The target was the Ribonucleases P/MRP subunit Pop8-like domain-containing protein from Synchytrium.

Target sequence: MATERIILNTPKWYYLSVSLISDPPHPLDELYFRNAMSMALREAFGISGMSTPLDLLRFDHQAQHAFIRIPQVYLIQVQSALTLLHSLDDRTCRFHVHQVSAHLMSLAVDNRVIRV

Starting nanobody (VHH), numbered sequentially along the chain: QVQLVESGGGLVQAGGSLKVSCAASGRTDSILLTAWFRQAPGKEREFVSGILVDGDTHYADSVKGRFTISRDNTKNTVSLQMDSLKPEDTAVYYCAALGFEALLNSLRIRYNYWGQGTQVTVSS

All structures and outcomes below are predictions from a structural model, and none was verified by experiment.

## Trial 1

V53E came out far behind the starting design in the prediction. In CDR2, V53 had rested against target L57 and R58, whereas the variant could not be placed reliably. Despite the nearby arginine, glutamate probably brought charge into a spot suited to a small nonpolar side chain. The starting sequence remained the working design.

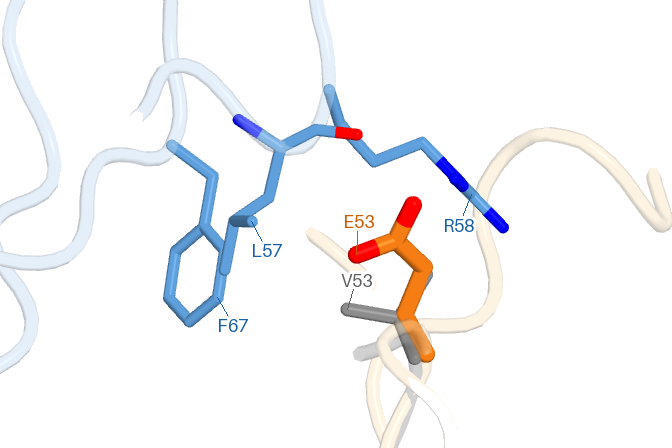
V53E, overlaid on the earlier pose near target L57, R58 and F67, with the old side chain gray, the new one orange and target residues blue. These views use one predicted model apiece and draw its polar contacts as dashes; the description keeps to bonds found in a majority of the models.

## Trial 2

F100Y+R110K, both in CDR3, was predicted to impair binding and was not kept. F100 had lain against target R58, D60, H65, A66 and F67, while R110 had no stable contact. The variant's pose was uncertain. The added hydroxyl may have crowded this site, although its effect could not be separated from that of R110K.

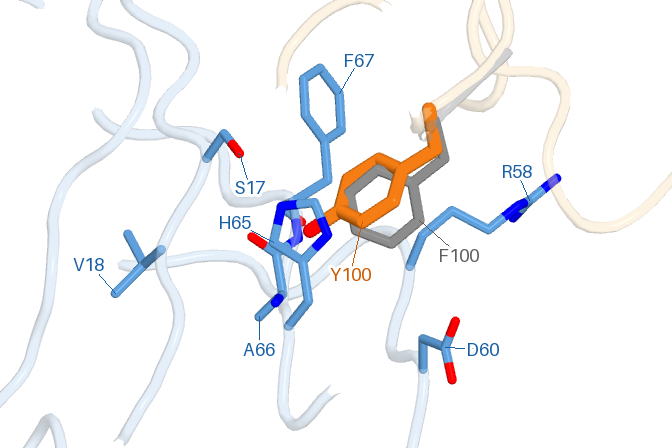
F100Y, overlaid on the earlier pose near target R58, D60, H65, A66 and F67.

## Trial 3

F100P produced a large predicted loss, and no dependable pose emerged. Proline lacks the reach to cover the target patch around R58, H65 and F67, and it may also have distorted the CDR3 backbone. F100 was retained.

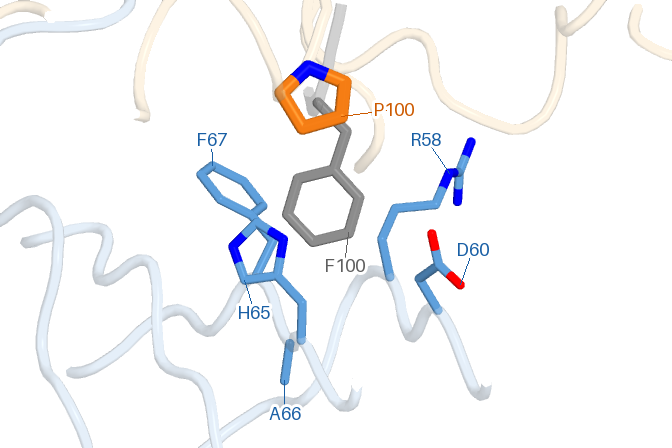
F100P, superimposed on the earlier pose beside target R58, H65 and F67.

## Trial 4

L32F was far inferior by the score and was discarded. The CDR1 leucine had contacted target R58 and F67, but with phenylalanine the model settled on no clear arrangement. Both side chains are hydrophobic, so the larger, rigid ring was the likely difficulty.

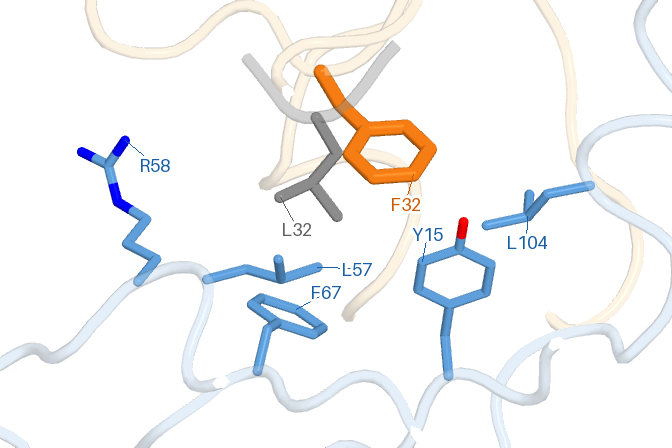
L32F with target Y15, L57, R58 and F67.

## Trial 5

With H58N+R110M, predicted binding was essentially unchanged, and the working design stayed as it was. Asparagine at CDR2 position 58 touched target M105 just as histidine had, and neither arginine nor methionine at binder position 110 engaged the target steadily. Both positions appeared to have some latitude.

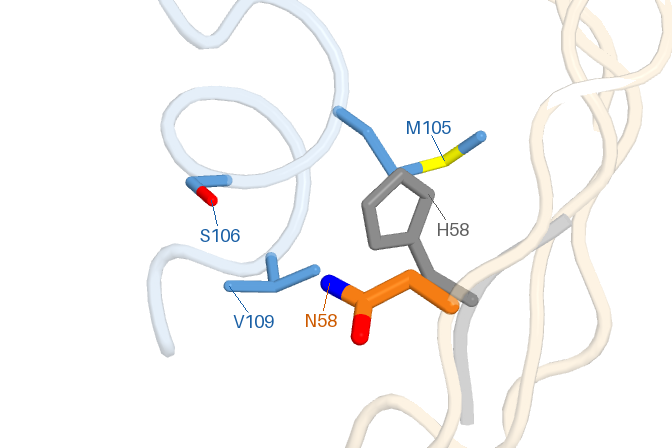
H58N beside target M105, S106 and V109.

## Trial 6

L107P+Y111F, both in CDR3, came out ahead in the prediction and became the working design. Y111 had touched target A108, and F111 reached V109 as well. Binder L33 also gained contact with target L104. Removing the hydroxyl plausibly suited this nonpolar stretch of helix. Binder position 107 made no lasting contact before or after, but proline may have shaped the loop, so neither replacement could be credited alone.

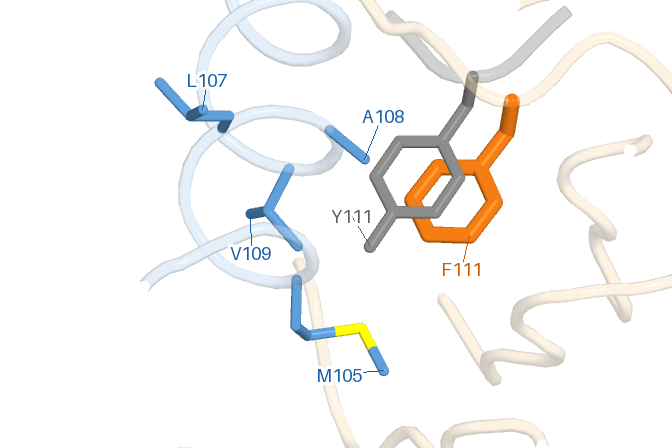
Y111F with target M105, L107, A108 and V109.

## Trial 7

D29E+D54N sharply reduced predicted binding and was rejected. D29, in CDR1, had formed a backbone hydrogen bond with target R58. D54, in CDR2, had hydrogen-bonded to target Y15, touched L57 and formed a salt bridge with R69. The variant had no reliable pose. Asparagine cannot supply the charge for that bridge, a plausible cause, though D29E may have contributed.

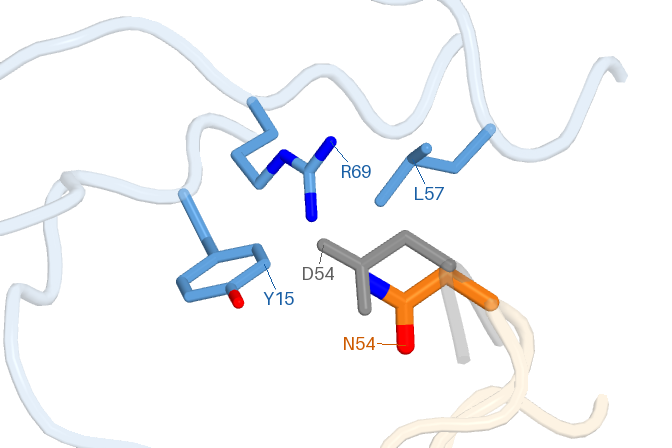
D54N near target Y15, L57 and R69.

## Trial 8

D29E+L33Y, both in CDR1, was inferior by the score and was not adopted. E29 only grazed target R58, without the earlier hydrogen bond. Y33 contacted target M105 and A108, where leucine had met L104 and M105. Binder R27 gained a salt bridge with target D60, but binder D54 and F111 lost nonpolar contact with target R69 and V109, respectively. The bulky tyrosine may have displaced these neighbors. Because D29E was compatible with a defined pose here, D54N became the likelier source of the larger loss in trial 7.

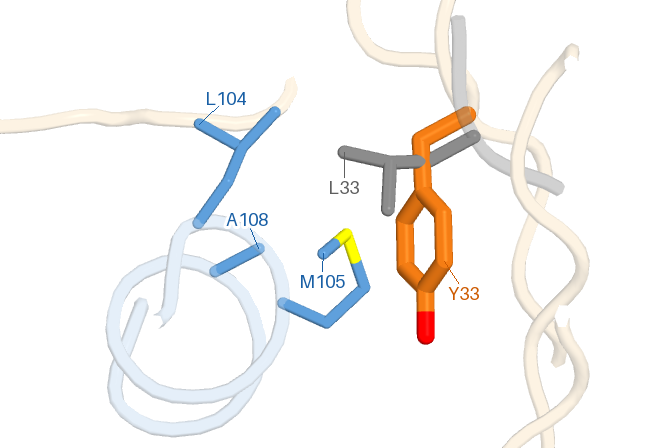
L33Y with target L104, M105 and A108.

## Trial 9

L103W, in CDR3, was predicted to weaken binding, so leucine stayed. Tryptophan preserved the contacts with target S17 and F67 and extended to target Q99 and L104. The wider contact did not explain the loss, though the large ring may have fitted only with strain.

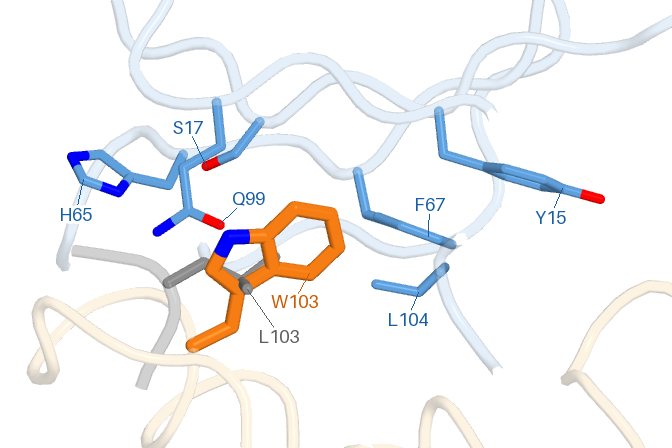
L103W among target S17, F67, Q99 and L104.

## Trial 10

I31L+L52R fell far behind in the prediction and was dropped. The backbone of I31, in CDR1, had hydrogen-bonded to target R58, and L52, in CDR2, had sat against target Y15 and M105. The variant's placement was unresolved. Arginine seemed the more disruptive replacement, bringing positive charge to a hydrophobic contact near target R69, but it was not tested alone.

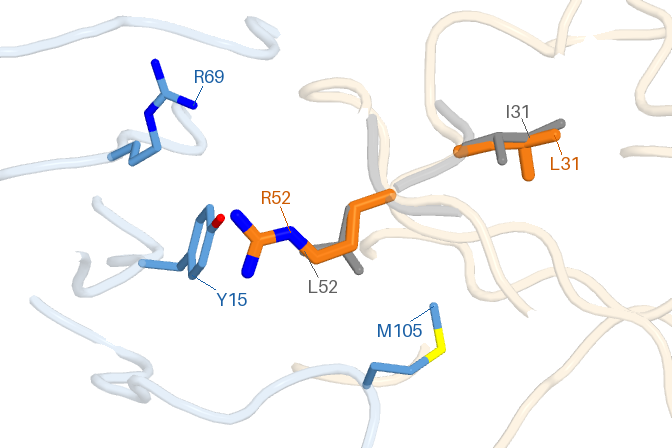
L52R and I31L, overlaid on the earlier pose with target Y15, R69 and M105.

## Trial 11

F100L yielded a predicted gain and was carried into the working design. Leucine kept the contacts with target R58, H65 and F67 and added F59, while those with D60 and A66 were not seen in this model. Together with the tyrosine and proline variants, this suggested that the site favored a flexible, medium-sized hydrophobic side chain over a ring.

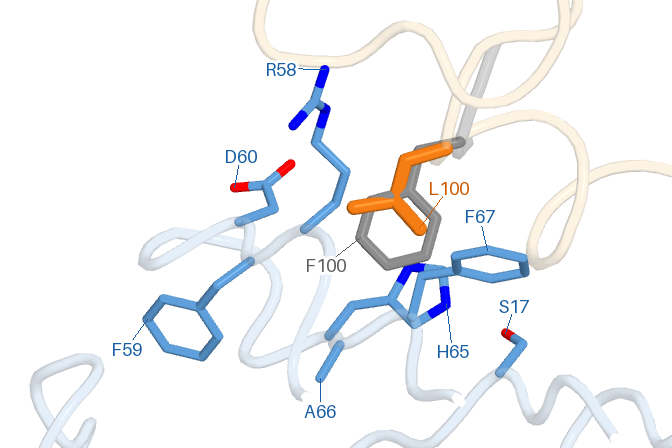
F100L with target R58, F59, D60, H65, A66 and F67.

## Trial 12

Predicted binding was reduced by L100F+L104R, and the pair was set aside. F100 added target A66 to the contacts made by leucine. Binder L104, in CDR3, had touched target H65 and H98; arginine kept H65, lost H98, reached A63 and formed a salt bridge with D60. That bridge did not rescue the pair. Since the return to phenylalanine undid the previous gain, the effect of L104R itself remained unclear.

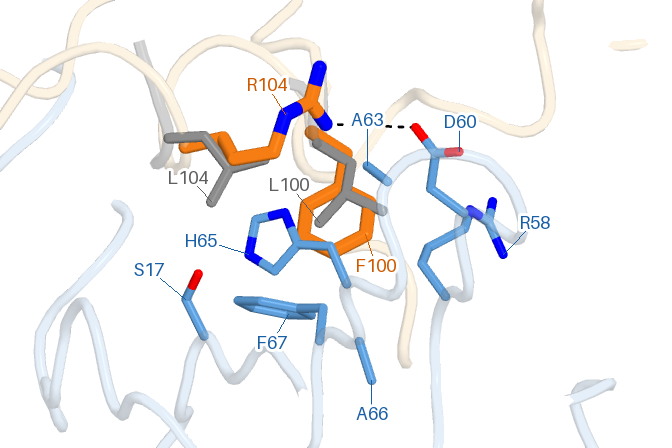
L100F and L104R with target R58, D60, A63, H65 and F67.

## Trial 13

L32H+G50T caused a large predicted loss, leaving the working design unchanged. L32 had met target R58 and F67, and G50, in CDR2, had only brushed target M105. The variant could not be positioned with confidence. As with L32F, a ring may have fitted poorly at position 32, although threonine could also have crowded the space left by glycine.

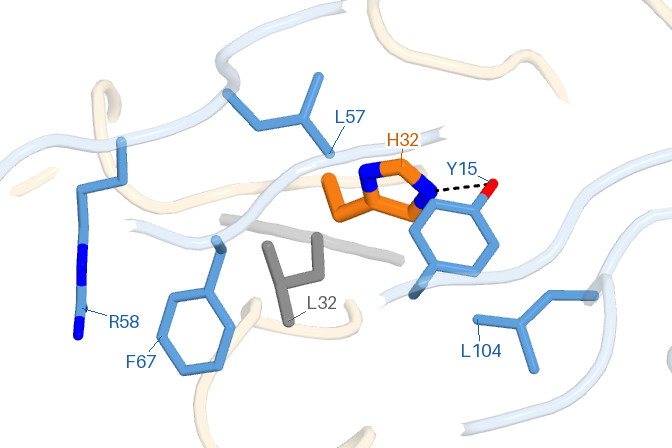
L32H beside target Y15, L57, R58 and F67.

## Trial 14

L33A+T57I was superior by the score and became the working design. L33 had contacted target L104 and M105, whereas alanine made only marginal contact with M105. CDR2 position 57 had no persistent contact as either threonine or isoleucine. The contacts therefore did not account for the gain. A smaller residue at position 33 may have let the target helix settle closer, consistent with the loss when tyrosine was present, but T57I could also have been responsible.

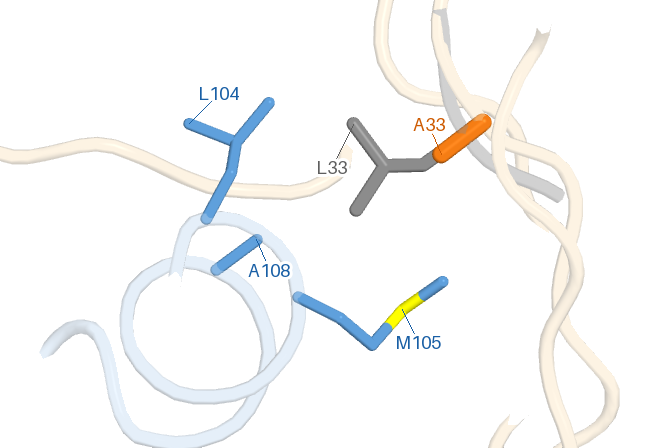
L33A with target L104, M105 and A108.

## Trial 15

L98D was predicted to impair binding severely and was not retained. This CDR3 leucine had rested against target L104, and the aspartate variant had no well-defined pose. Burying a carboxylate against a hydrophobic helix face would be costly, which probably explained the result.

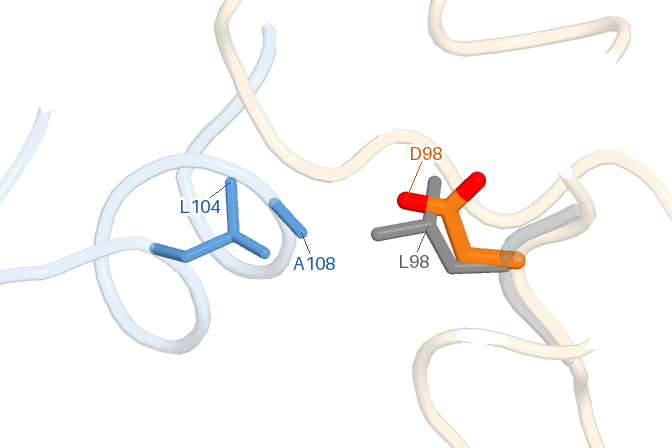
L98D, superimposed on the earlier pose near target L104 and A108.

## Trial 16

L103I came out behind in the prediction and was rejected. In the working design, L103 touched target S17, F67 and Q99. Isoleucine lost S17, and binder L100 lost its contact with target F67. Branching nearer the backbone apparently disturbed the local fit. With tryptophan also disfavored, the position seemed to depend on the shape of leucine as well as its hydrophobicity.

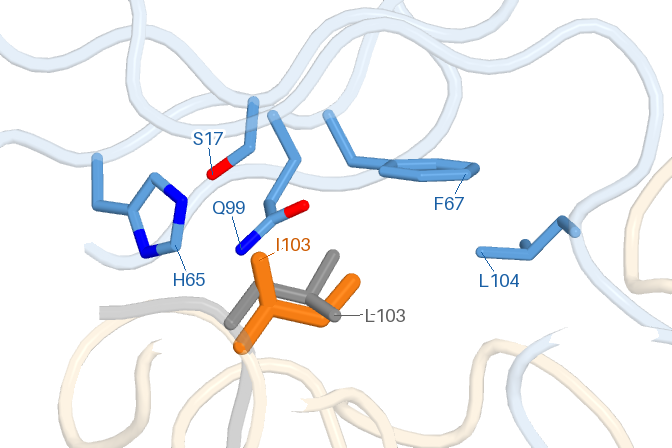
L103I among target S17, H65, F67 and Q99.

## Trial 17

With D29F+L52A, predicted binding was greatly reduced, and neither replacement was kept. D29 had made its backbone hydrogen bond with target R58, and L52 had spanned target Y15, L104 and M105. No trustworthy pose was obtained. Alanine would leave much of that hydrophobic surface uncovered, while phenylalanine would remove an acidic group near target R58; either could have mattered.

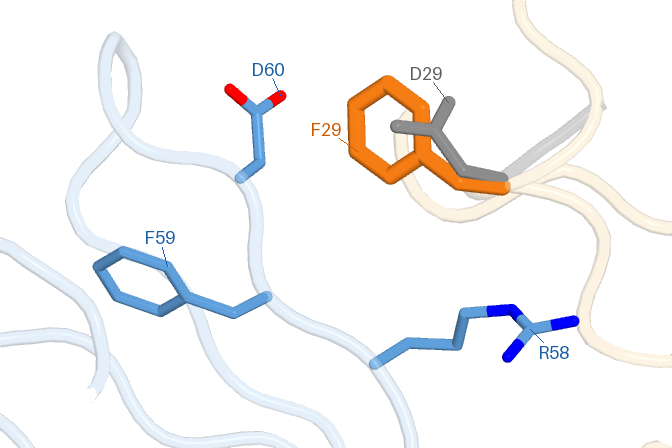
D29F, overlaid on the earlier pose near target R58, F59 and D60.

## Trial 18

L52Y+V53I was far inferior by the score and was not adopted. Y52 kept target L104 and M105 but lost Y15, and I53 kept target L57 and R58 but lost F67. The pose shifted, separating binder F47 from target V109, binder L98 from target L104 and binder L100 from target D60. Enlarging these adjacent CDR2 residues together probably pushed the nanobody out of position.

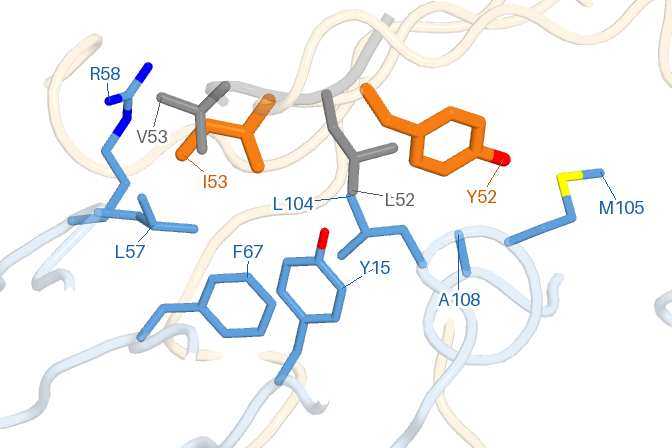
V53I and L52Y with target Y15, L57, R58, F67, L104 and M105.

## Final design and target preferences

The best design came from trial 14 and carried L33A+T57I+F100L+L107P+Y111F. It came out far ahead of the starting design in the prediction, with a confidently modelled interface.

Final sequence: QVQLVESGGGLVQAGGSLKVSCAASGRTDSILATAWFRQAPGKEREFVSGILVDGDIHYADSVKGRFTISRDNTKNTVSLQMDSLKPEDTAVYYCAALGLEALLNSPRIRFNYWGQGTQVTVSS

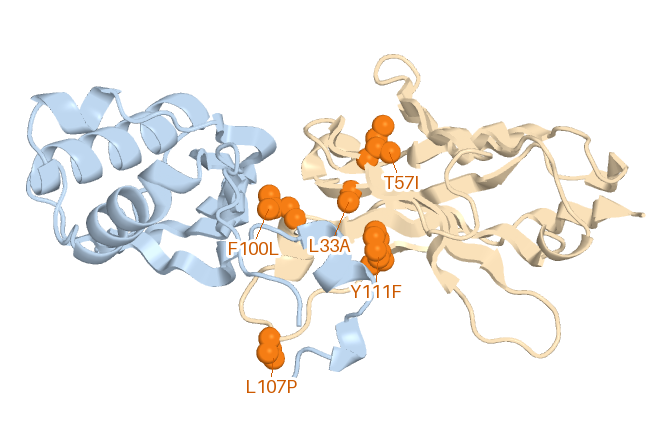
The final complex, with the target pale blue, the binder pale orange and the side chains that differ from the start shown as orange spheres.

The predictions favored closely fitted aliphatic side chains against the target's strands. Binder L32, V53, L100 and L103 converged on target F67, and all but L103 also contacted R58. The clearest evidence concerned leucine, which was preferred over phenylalanine at positions 32 and 100 and over tryptophan and isoleucine at 103.

Against the target helix spanning L104 to V109, the favored surface was likewise mostly nonpolar, comprising binder framework F47 together with L52, L98, I109 and F111. A small residue at binder position 33 and phenylalanine at 111 accompanied predicted gains, though each arrived with a second replacement.

Polar contacts complemented this core. Binder D54 paired with target Y15 and R69, and its negative charge appeared worth preserving. Binder R27 formed a salt bridge with target D60, while backbone hydrogen bonds linked binder D29 and I31 to target R58, and binder S106 to target Q99.

The predictions disfavored acidic residues at binder positions 53 and 98, proline at 100 and aromatic bulk at the leucine sites facing the strands. Every variant that altered L52 or D29 also fell behind, although always in combination. Additional contacts alone did not ensure a predicted gain; side chains that matched the available space were favored.